Side-chain choices for a minibinder against an Aerococcus HicB-like protein

The target is an Aerococcus protein containing a HicB-like antitoxin domain, of the kind found in toxin-antitoxin systems. Its binding site spans a helical surface, where hydrophobic side chains lie among acidic ones, and the neighbouring strands and loops.

Target sequence: MYLYYAIFTPSAGQFAIEFPDLEGAFSCGEDMDEALYMAKDLLEGWLIIAEEEGDPIPTPSLPDDLLVPEDALVLPIEVDLAQAKKKHFPSAE

The binder is an 81-residue minibinder that starts as: SRKEDIINILKRQGLGSIRRLLFLAKEPEHKERLEELYRRLEEAKVSEVLEIFEETEPVAKHVSPEVEDAFKYLIKKVKAR

Modelled complex:
Amino acid sequence: MYLYYAIFTPSAGQFAIEFPDLEGAFSCGEDMDEALYMAKDLLEGWLIIAEEEGDPIPTPSLPDDLLVPEDALVLPIEVDLAQAKKKHFPSAE
Amino acid sequence: SRKEDIINILKRQGLGSIRRLLFLAKEPEHKERLEELYRRLEEAKVSEVLEIFEETEPVAKHVSPEVEDAFKYLIKKVKAR
Repeated sequence: MYLYYAIFTPSAGQFAIEFPDLEGAFSCGEDMDEALYMAKDLLEGWLIIAEEEGDPIPTPSLPDDLLVPEDALVLPIEVDLAQAKKKHFPSAE
Repeated sequence: SRKEDIINILKRQGLGSIRRLLFLAKEPEHKERLEELYRRLEEAKVSEVLEIFEETEPVAKHVSPEVEDAFKYLIKKVKAR
């Protein structure tokens, strides 16, 4: 199990998404339901790539240590990496 | 293949990053270019993903330096495969 905090910044009815601990981890959702889906999918893919490449997986920041824009939401996103691999590697060939 | 699955994961990250750029873009010419790149990436074969990332990075530079850096990261990961 991995847990990282994502920052959700609302603007114009959409949500910008970023994981401050993860290099290159940005996305966007049209509403909160899509934003939560996109954040989980982003984290799953990021962790799979990091494991595949042998990259170090960063220690998650505590939410109090993050620089959070005003009116943004900070939410924990959890990933079971084994389940994420089953989802993202549908052919085990 | 495993390589194709990895590049498809990177492709999905790129799609999300272009949506972030579209959210931020102010200039109509950048929006039009990013919409085109998004559609091309949606339909891209595995062999086309790197080229599209490389075309997106300079547009990203004009919109958001943080997202440009995300495309440099994606390019590096695709090239490693």

All structures and binding outcomes here come from computational prediction, and none from experiment.

In the starting model, binder helix 1 lays I6, I9 and L10 against the area around target I49, then continues toward the target's strands. Binder helix 4 runs from target F26 toward the acidic E53 and D55. Each design below makes one mutation in the reference, the best binder so far, and is compared with it. The starting sequence is the first reference.

What happens with R20→V, which puts a small branched side chain in place of an arginine in helix 1?

Result: The design ranks higher and becomes the reference, so V20 is carried forward. The arginine lies against target A16, F26 and S27 and hydrogen-bonds to the backbone of I17, whereas valine touches only S27. Lost contacts do not explain a gain, but a long charged side chain may be costly to fit against these strands.

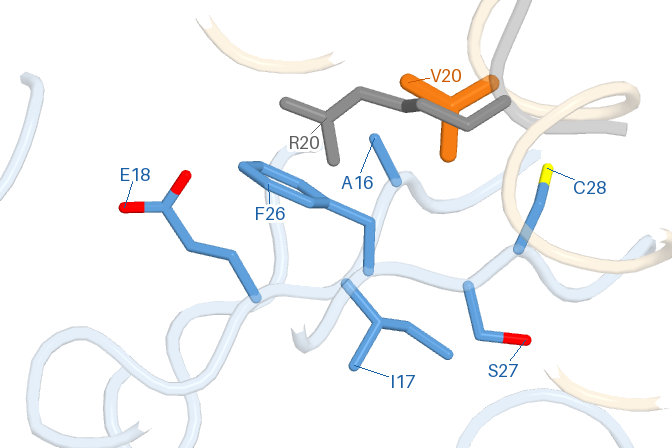
R20→V near target A16, I17, F26 and S27, with the old side chain in gray, the new one in orange and target residues in blue. In every panel, a dashed line is a polar contact in that particular model; some don't hold up in repeat predictions, and the text doesn't count them.

How does Y73→N, exchanging a ring in helix 4 for a short amide, fare?

Result: Predicted binding is unchanged, and the reference stays. Tyrosine rests on target E23 and hydrogen-bonds to W46, while asparagine only grazes E23. Binder Q13 also loses its contact with target L42. These interactions seem to add little on balance.

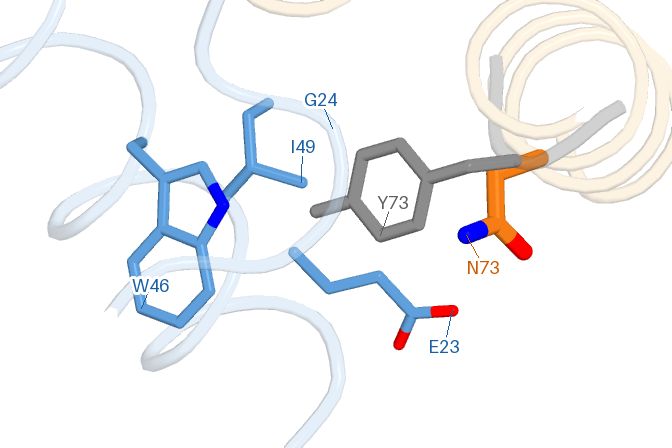
Y73→N with target E23, G24 and W46.

What does D5→L do by making an acidic position early in helix 1 hydrophobic?

Result: The design ranks about the same and is set aside. Both side chains lean on target F89, and binder I9 loses contact with target H88. Leucine might seem the more natural partner for an aromatic ring, but it shows no advantage here.

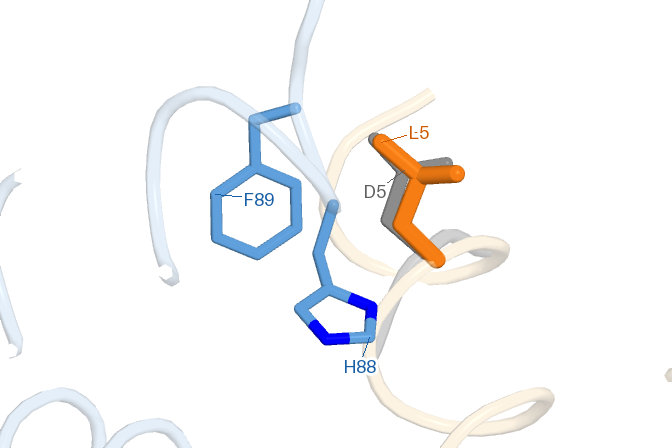
D5→L beside target H88 and F89.

Does R81→K, in the loop that ends the binder, make a difference?

Result: The ranking holds level, so R81 remains. Arginine forms salt bridges with target E52 and E53, and lysine keeps the bridge to E52. A positive charge near this acidic patch may be enough, whichever side chain supplies it.

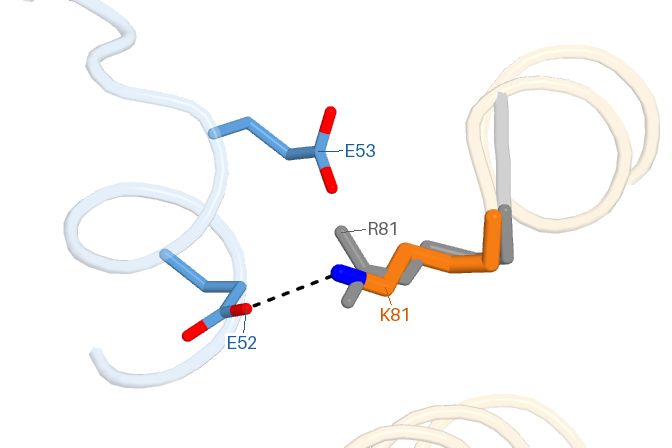
R81→K opposite target E52 and E53.

What about the same exchange in helix 1, R19→K?

Result: Predicted binding stays about where it is, and the mutation is not kept. Arginine touches target C28, hydrogen-bonds to its backbone and forms a salt bridge with E34. Lysine still touches C28 but pairs with target E30, so a new acidic partner may make up for what is lost.

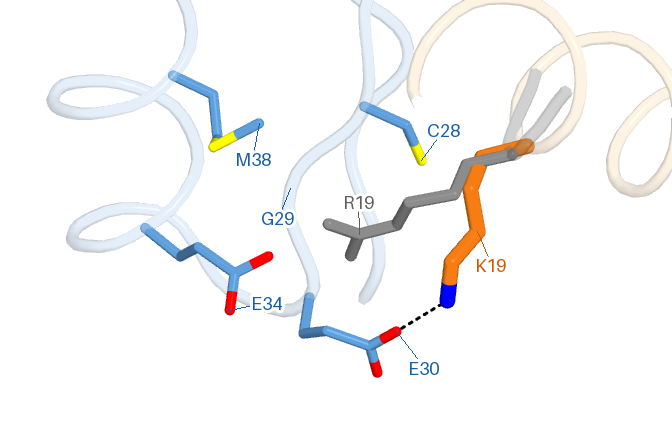
R19→K with target C28, E30 and E34.

How does the design respond to F23→W, a larger aromatic side chain in helix 1?

Result: It ranks lower, and the reference keeps F23. Phenylalanine lies across target S11, Q14 and A16. Tryptophan touches S11 and gains a hydrogen bond to it, but gives up Q14 and A16. The bigger ring probably fits this strand surface less easily.

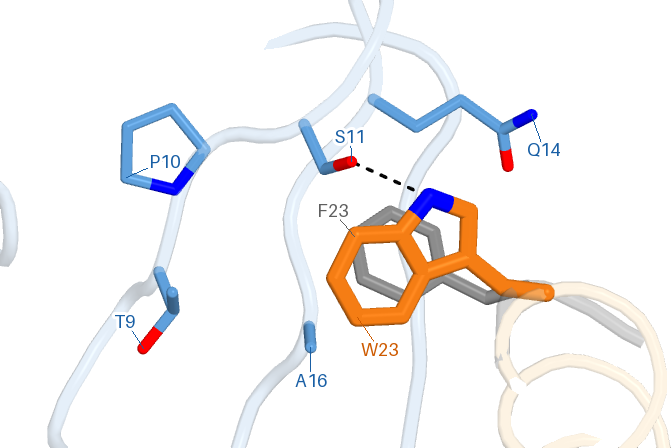
F23→W beside target S11, Q14 and A16.

What follows from I9→M, which puts a flexible hydrophobic side chain in place of a branched one in helix 1?

Result: The mutation is expected to be neutral and is left out. Isoleucine nestles among target G45, I48, I49, H88 and F89, and methionine retains I48, H88 and F89. Elsewhere, binder Y73 settles against target W46 and binder K77 gains a salt bridge with target E53. The patch appears to accept another hydrophobic shape.

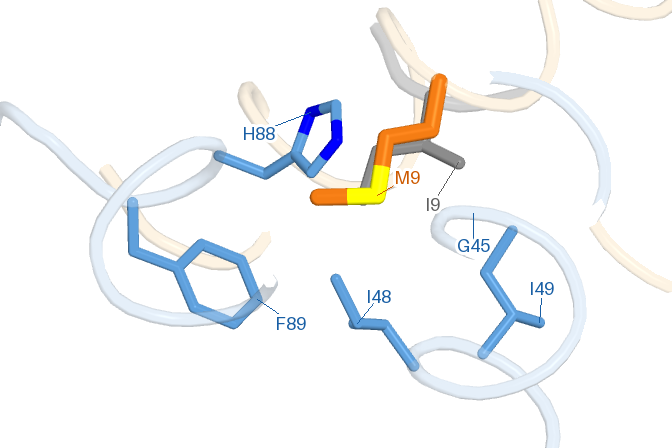
I9→M among target G45, I48, I49, H88 and F89.

And I9→T, with a smaller, polar side chain at that position?

Result: Predicted binding is reduced, so I9 stays. Threonine reaches target G45 and I49 but not I48, H88 or F89. New hydrogen bonds, from binder S1 and D5 to target S91 and from binder Q13 to target G24, do not make up the difference. Taken with methionine, this suggests that position 9 needs enough nonpolar bulk to cover the patch.

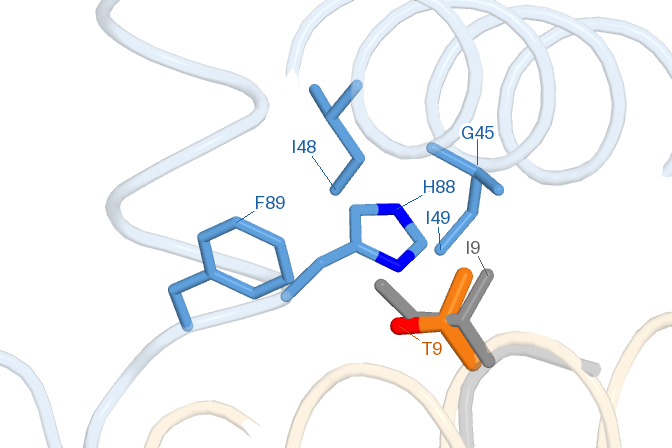
I9→T among target G45, I48, I49, H88 and F89.

What is the effect of S17→P within helix 1?

Result: This mutation is expected to hurt and is dropped. Serine hardly reaches target F26, and proline sits against it, but binder V20 loses target S27 and binder F23 loses target A16. Proline lacks the backbone hydrogen that a helix uses for bonding, so it may distort this stretch and displace its neighbours.

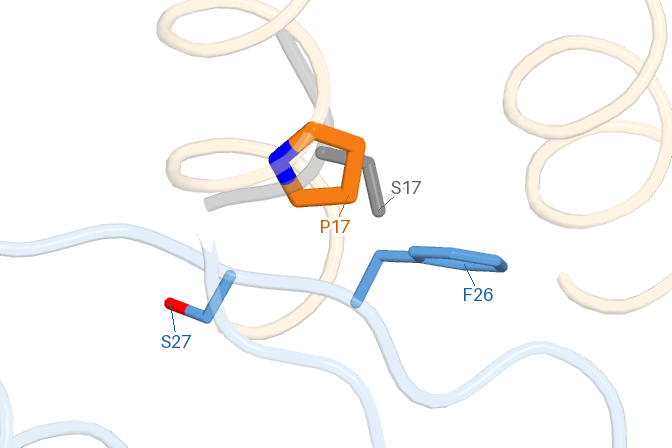
S17→P next to target F26 and S27.

Where does R2→K, at the start of helix 1, place the design?

Result: It ranks alongside the reference, which keeps R2. Either side chain forms a salt bridge with target E52 and rests against F89, although with lysine binder I9 loses target H88. A long side chain with a positive tip seems to serve in either form.

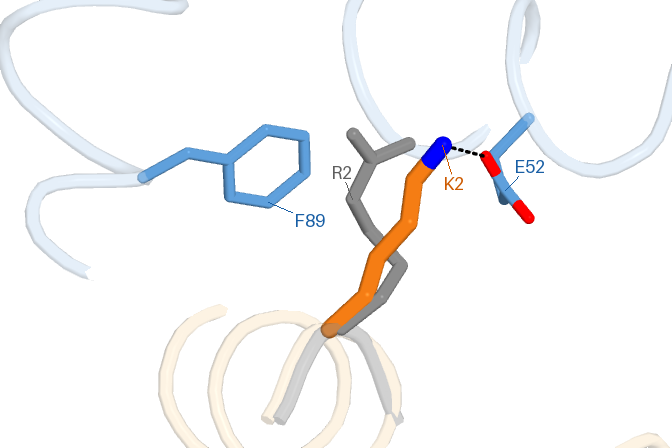
R2→K with target E52 and F89.

What comes of G16→N, which adds a side chain to helix 1?

Result: The design ranks lower, and G16 is retained. Glycine sits at the edge of contact with target F26, S27 and C28, while asparagine presses on S27. The helix passes close to the strand here, so a side chain may crowd the approach or bury a polar group without a partner.

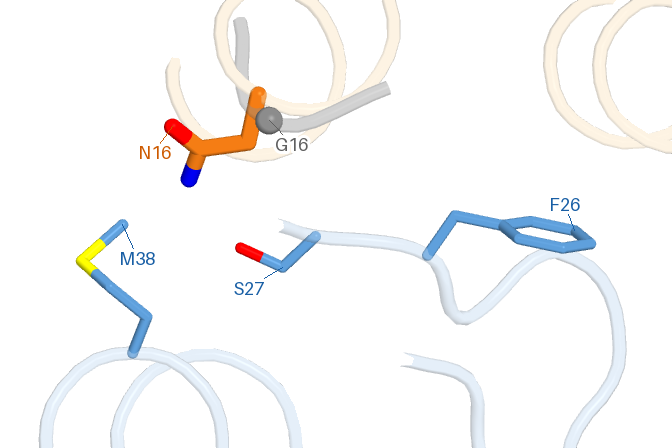
G16→N near target F26, S27 and M38.

How does R19→Y, trading a charge in helix 1 for an aromatic ring, turn out?

Result: Predicted binding is reduced, and the reference stands. Tyrosine keeps contact with target C28 and hydrogen-bonds to Q14, but loses the salt bridge to E34 and the hydrogen bond to the C28 backbone. Lysine also lacks that hydrogen bond and carries no penalty, which points to the missing charge as the likelier cause.

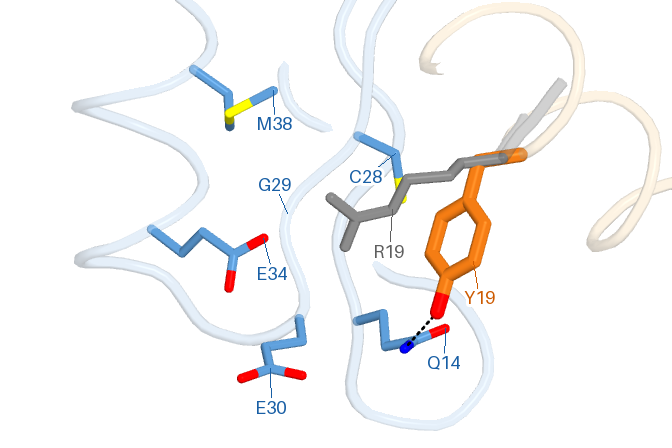
R19→Y with target Q14, C28 and E34.

What if L10→K brings a positive charge to helix 1, near the target's acidic residues?

Result: The design ranks lower, so L10 stays. Like leucine, lysine touches target I49, and both it and binder K77 gain salt bridges with target E53. However, K77 loses target I49, and binder R81 loses its bridge to target E52. A charge beside the hydrophobic I49 may be costly to strip of water and may unsettle its basic neighbours.

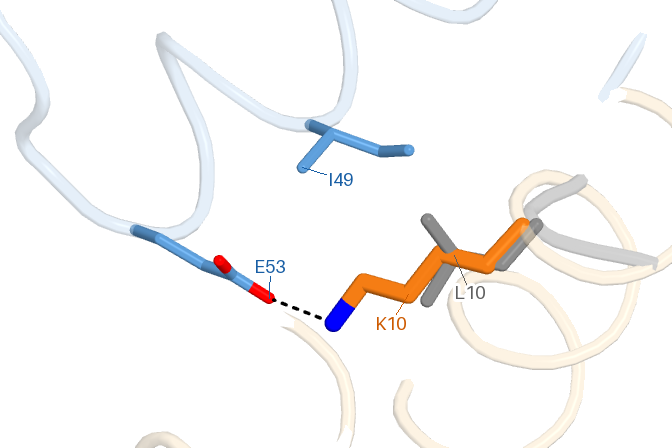
L10→K beside target I49 and E53.

What does removing a side chain from helix 4 with K77→G do?

Result: It is expected to hurt, and K77 remains. Lysine lies along target I49 and E53 and forms a salt bridge with D55, whereas glycine scarcely meets E53. Binder Y73 also leaves target E23 and hydrogen-bonds to target D55. Both the lost contacts and glycine's tendency to loosen a helix could contribute.

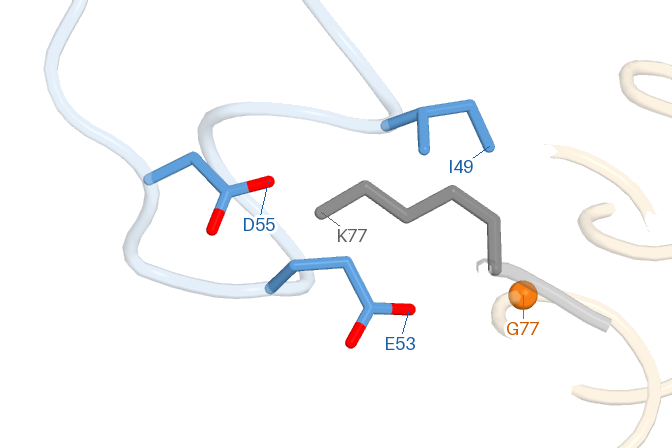
K77→G with target I49, E53 and D55.

How does F23→I, a branched aliphatic side chain in place of the ring in helix 1, compare?

Result: Predicted binding is improved, and this design, carrying V20 and I23, becomes the reference. Isoleucine touches only target Q14, where phenylalanine also reaches S11 and A16, so the contacts alone do not account for the gain. Since tryptophan ranks below phenylalanine, a reasonable inference is that this surface prefers a more compact side chain.

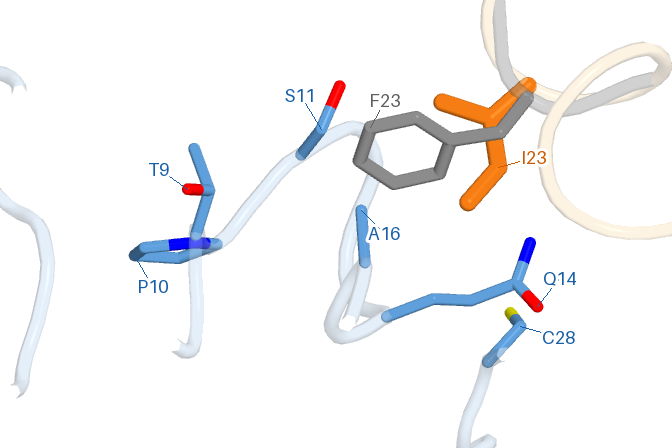
F23→I beside target S11, Q14 and A16.

Does K76→R in helix 4 shift the ranking?

Result: The design ranks about level with the reference, which keeps K76. Lysine only brushes target E23, and arginine forms a salt bridge with it. Charge pairs at the edge of an interface compete with water, which may be why this one brings no clear benefit.

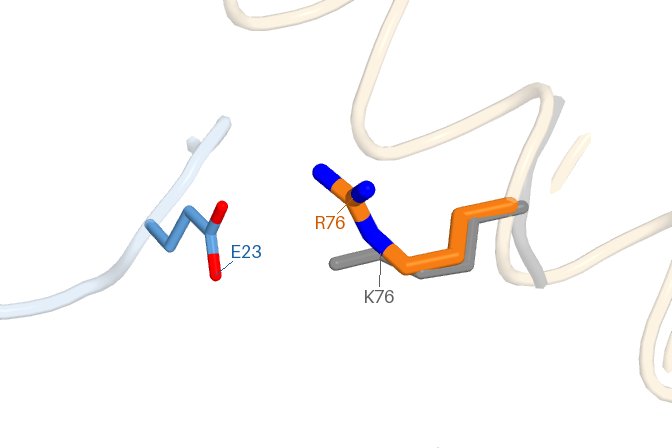
K76→R opposite target E23.

What does R19→K do now that I23 sits one turn along helix 1?

Result: Predicted binding is again unchanged, and R19 stays. Both side chains touch target C28, and the salt bridge once more moves from target E34 to E30. The repeat supports the idea that the charge matters more than the choice of acidic partner.

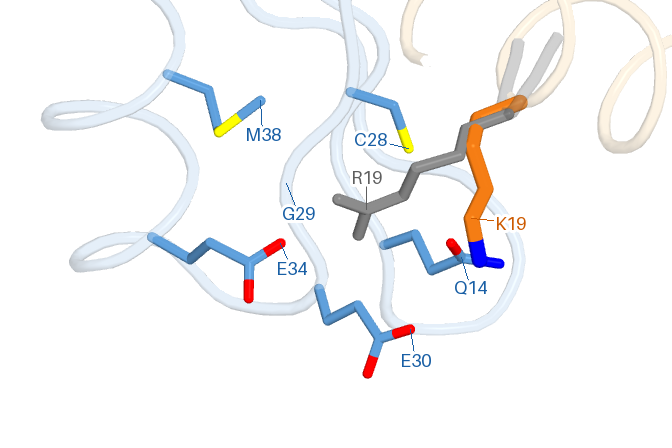
R19→K with target Q14, C28, E30 and E34.

And R12→K, earlier in the same helix?

Result: The mutation is expected neither to help nor to hurt, and is not adopted. Arginine forms a salt bridge with target D41 and a hydrogen bond with H88. Lysine keeps only the bridge, so the hydrogen bond appears dispensable.

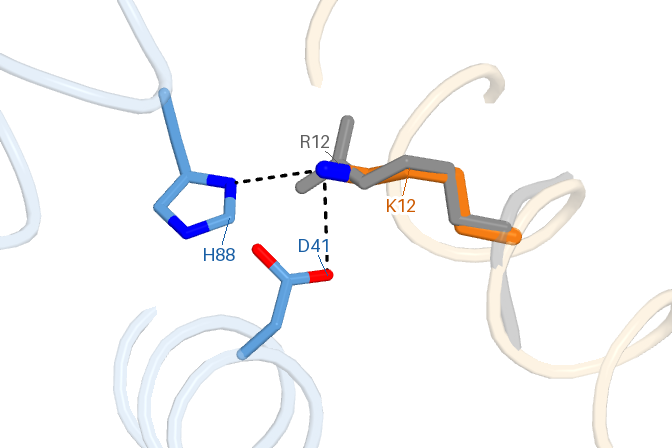
R12→K with target D41 and H88.

What happens when Y73→F takes the hydroxyl off the ring in helix 4?

Result: The ranking is essentially the same, and Y73 remains. Tyrosine touches target E23 and G24 and hydrogen-bonds to W46, while phenylalanine rests against E23 and W46. Binder K77 also loses contact with target E53. As with asparagine, giving up the hydrogen bond has no evident cost.

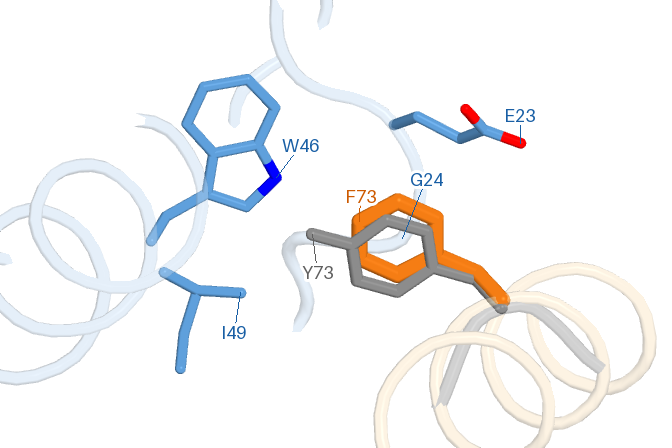
Y73→F with target E23, G24 and W46.

The best design overall carries R20→V/F23→I. It ranks far higher than the starting design, and its interface is predicted with confidence.

Final sequence: SRKEDIINILKRQGLGSIRVLLILAKEPEHKERLEELYRRLEEAKVSEVLEIFEETEPVAKHVSPEVEDAFKYLIKKVKAR

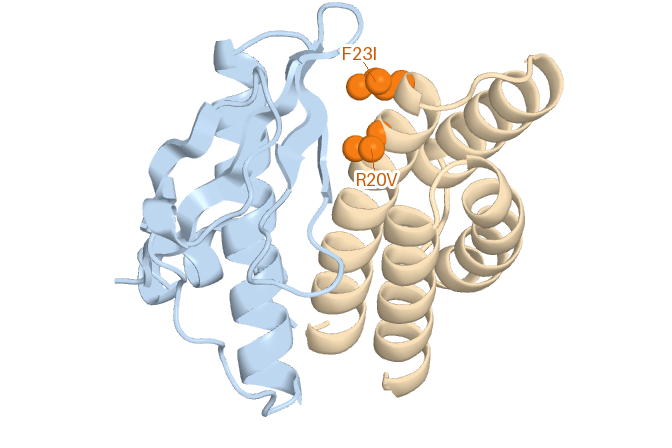
The whole final complex, with the target in pale blue, the binder in pale orange and the side chains of R20→V/F23→I as orange spheres.

What does this target want from a binder? The predictions favor a hydrophobic centre, with binder I6, I9 and L10 gathered around target I49. Position 9 accepts isoleucine or methionine, while threonine there, or lysine at position 10, is expected to hurt. Binder V67 and A70 cover target F26 in the model, although they, like I6, are not varied here.

Along the target's strands, the predictions favor compact side chains on the binder: valine over arginine at 20, isoleucine over the aromatic rings at 23, and glycine over asparagine at 16. Tryptophan at 23 and proline at 17 are best avoided, and extra contacts in this region are a poor guide to predicted binding.

Around the centre, the favored design sets positive side chains at binder positions 2, 12, 19, 77 and 81 against target E34, D41, E52, E53 and D55. Arginine and lysine rank alike at 2, 12, 19 and 81, but tyrosine at 19 or glycine at 77 reduces predicted binding. Binder positions 5, 73 and 76 tolerate the substitutions tried, so they appear to leave more freedom of choice.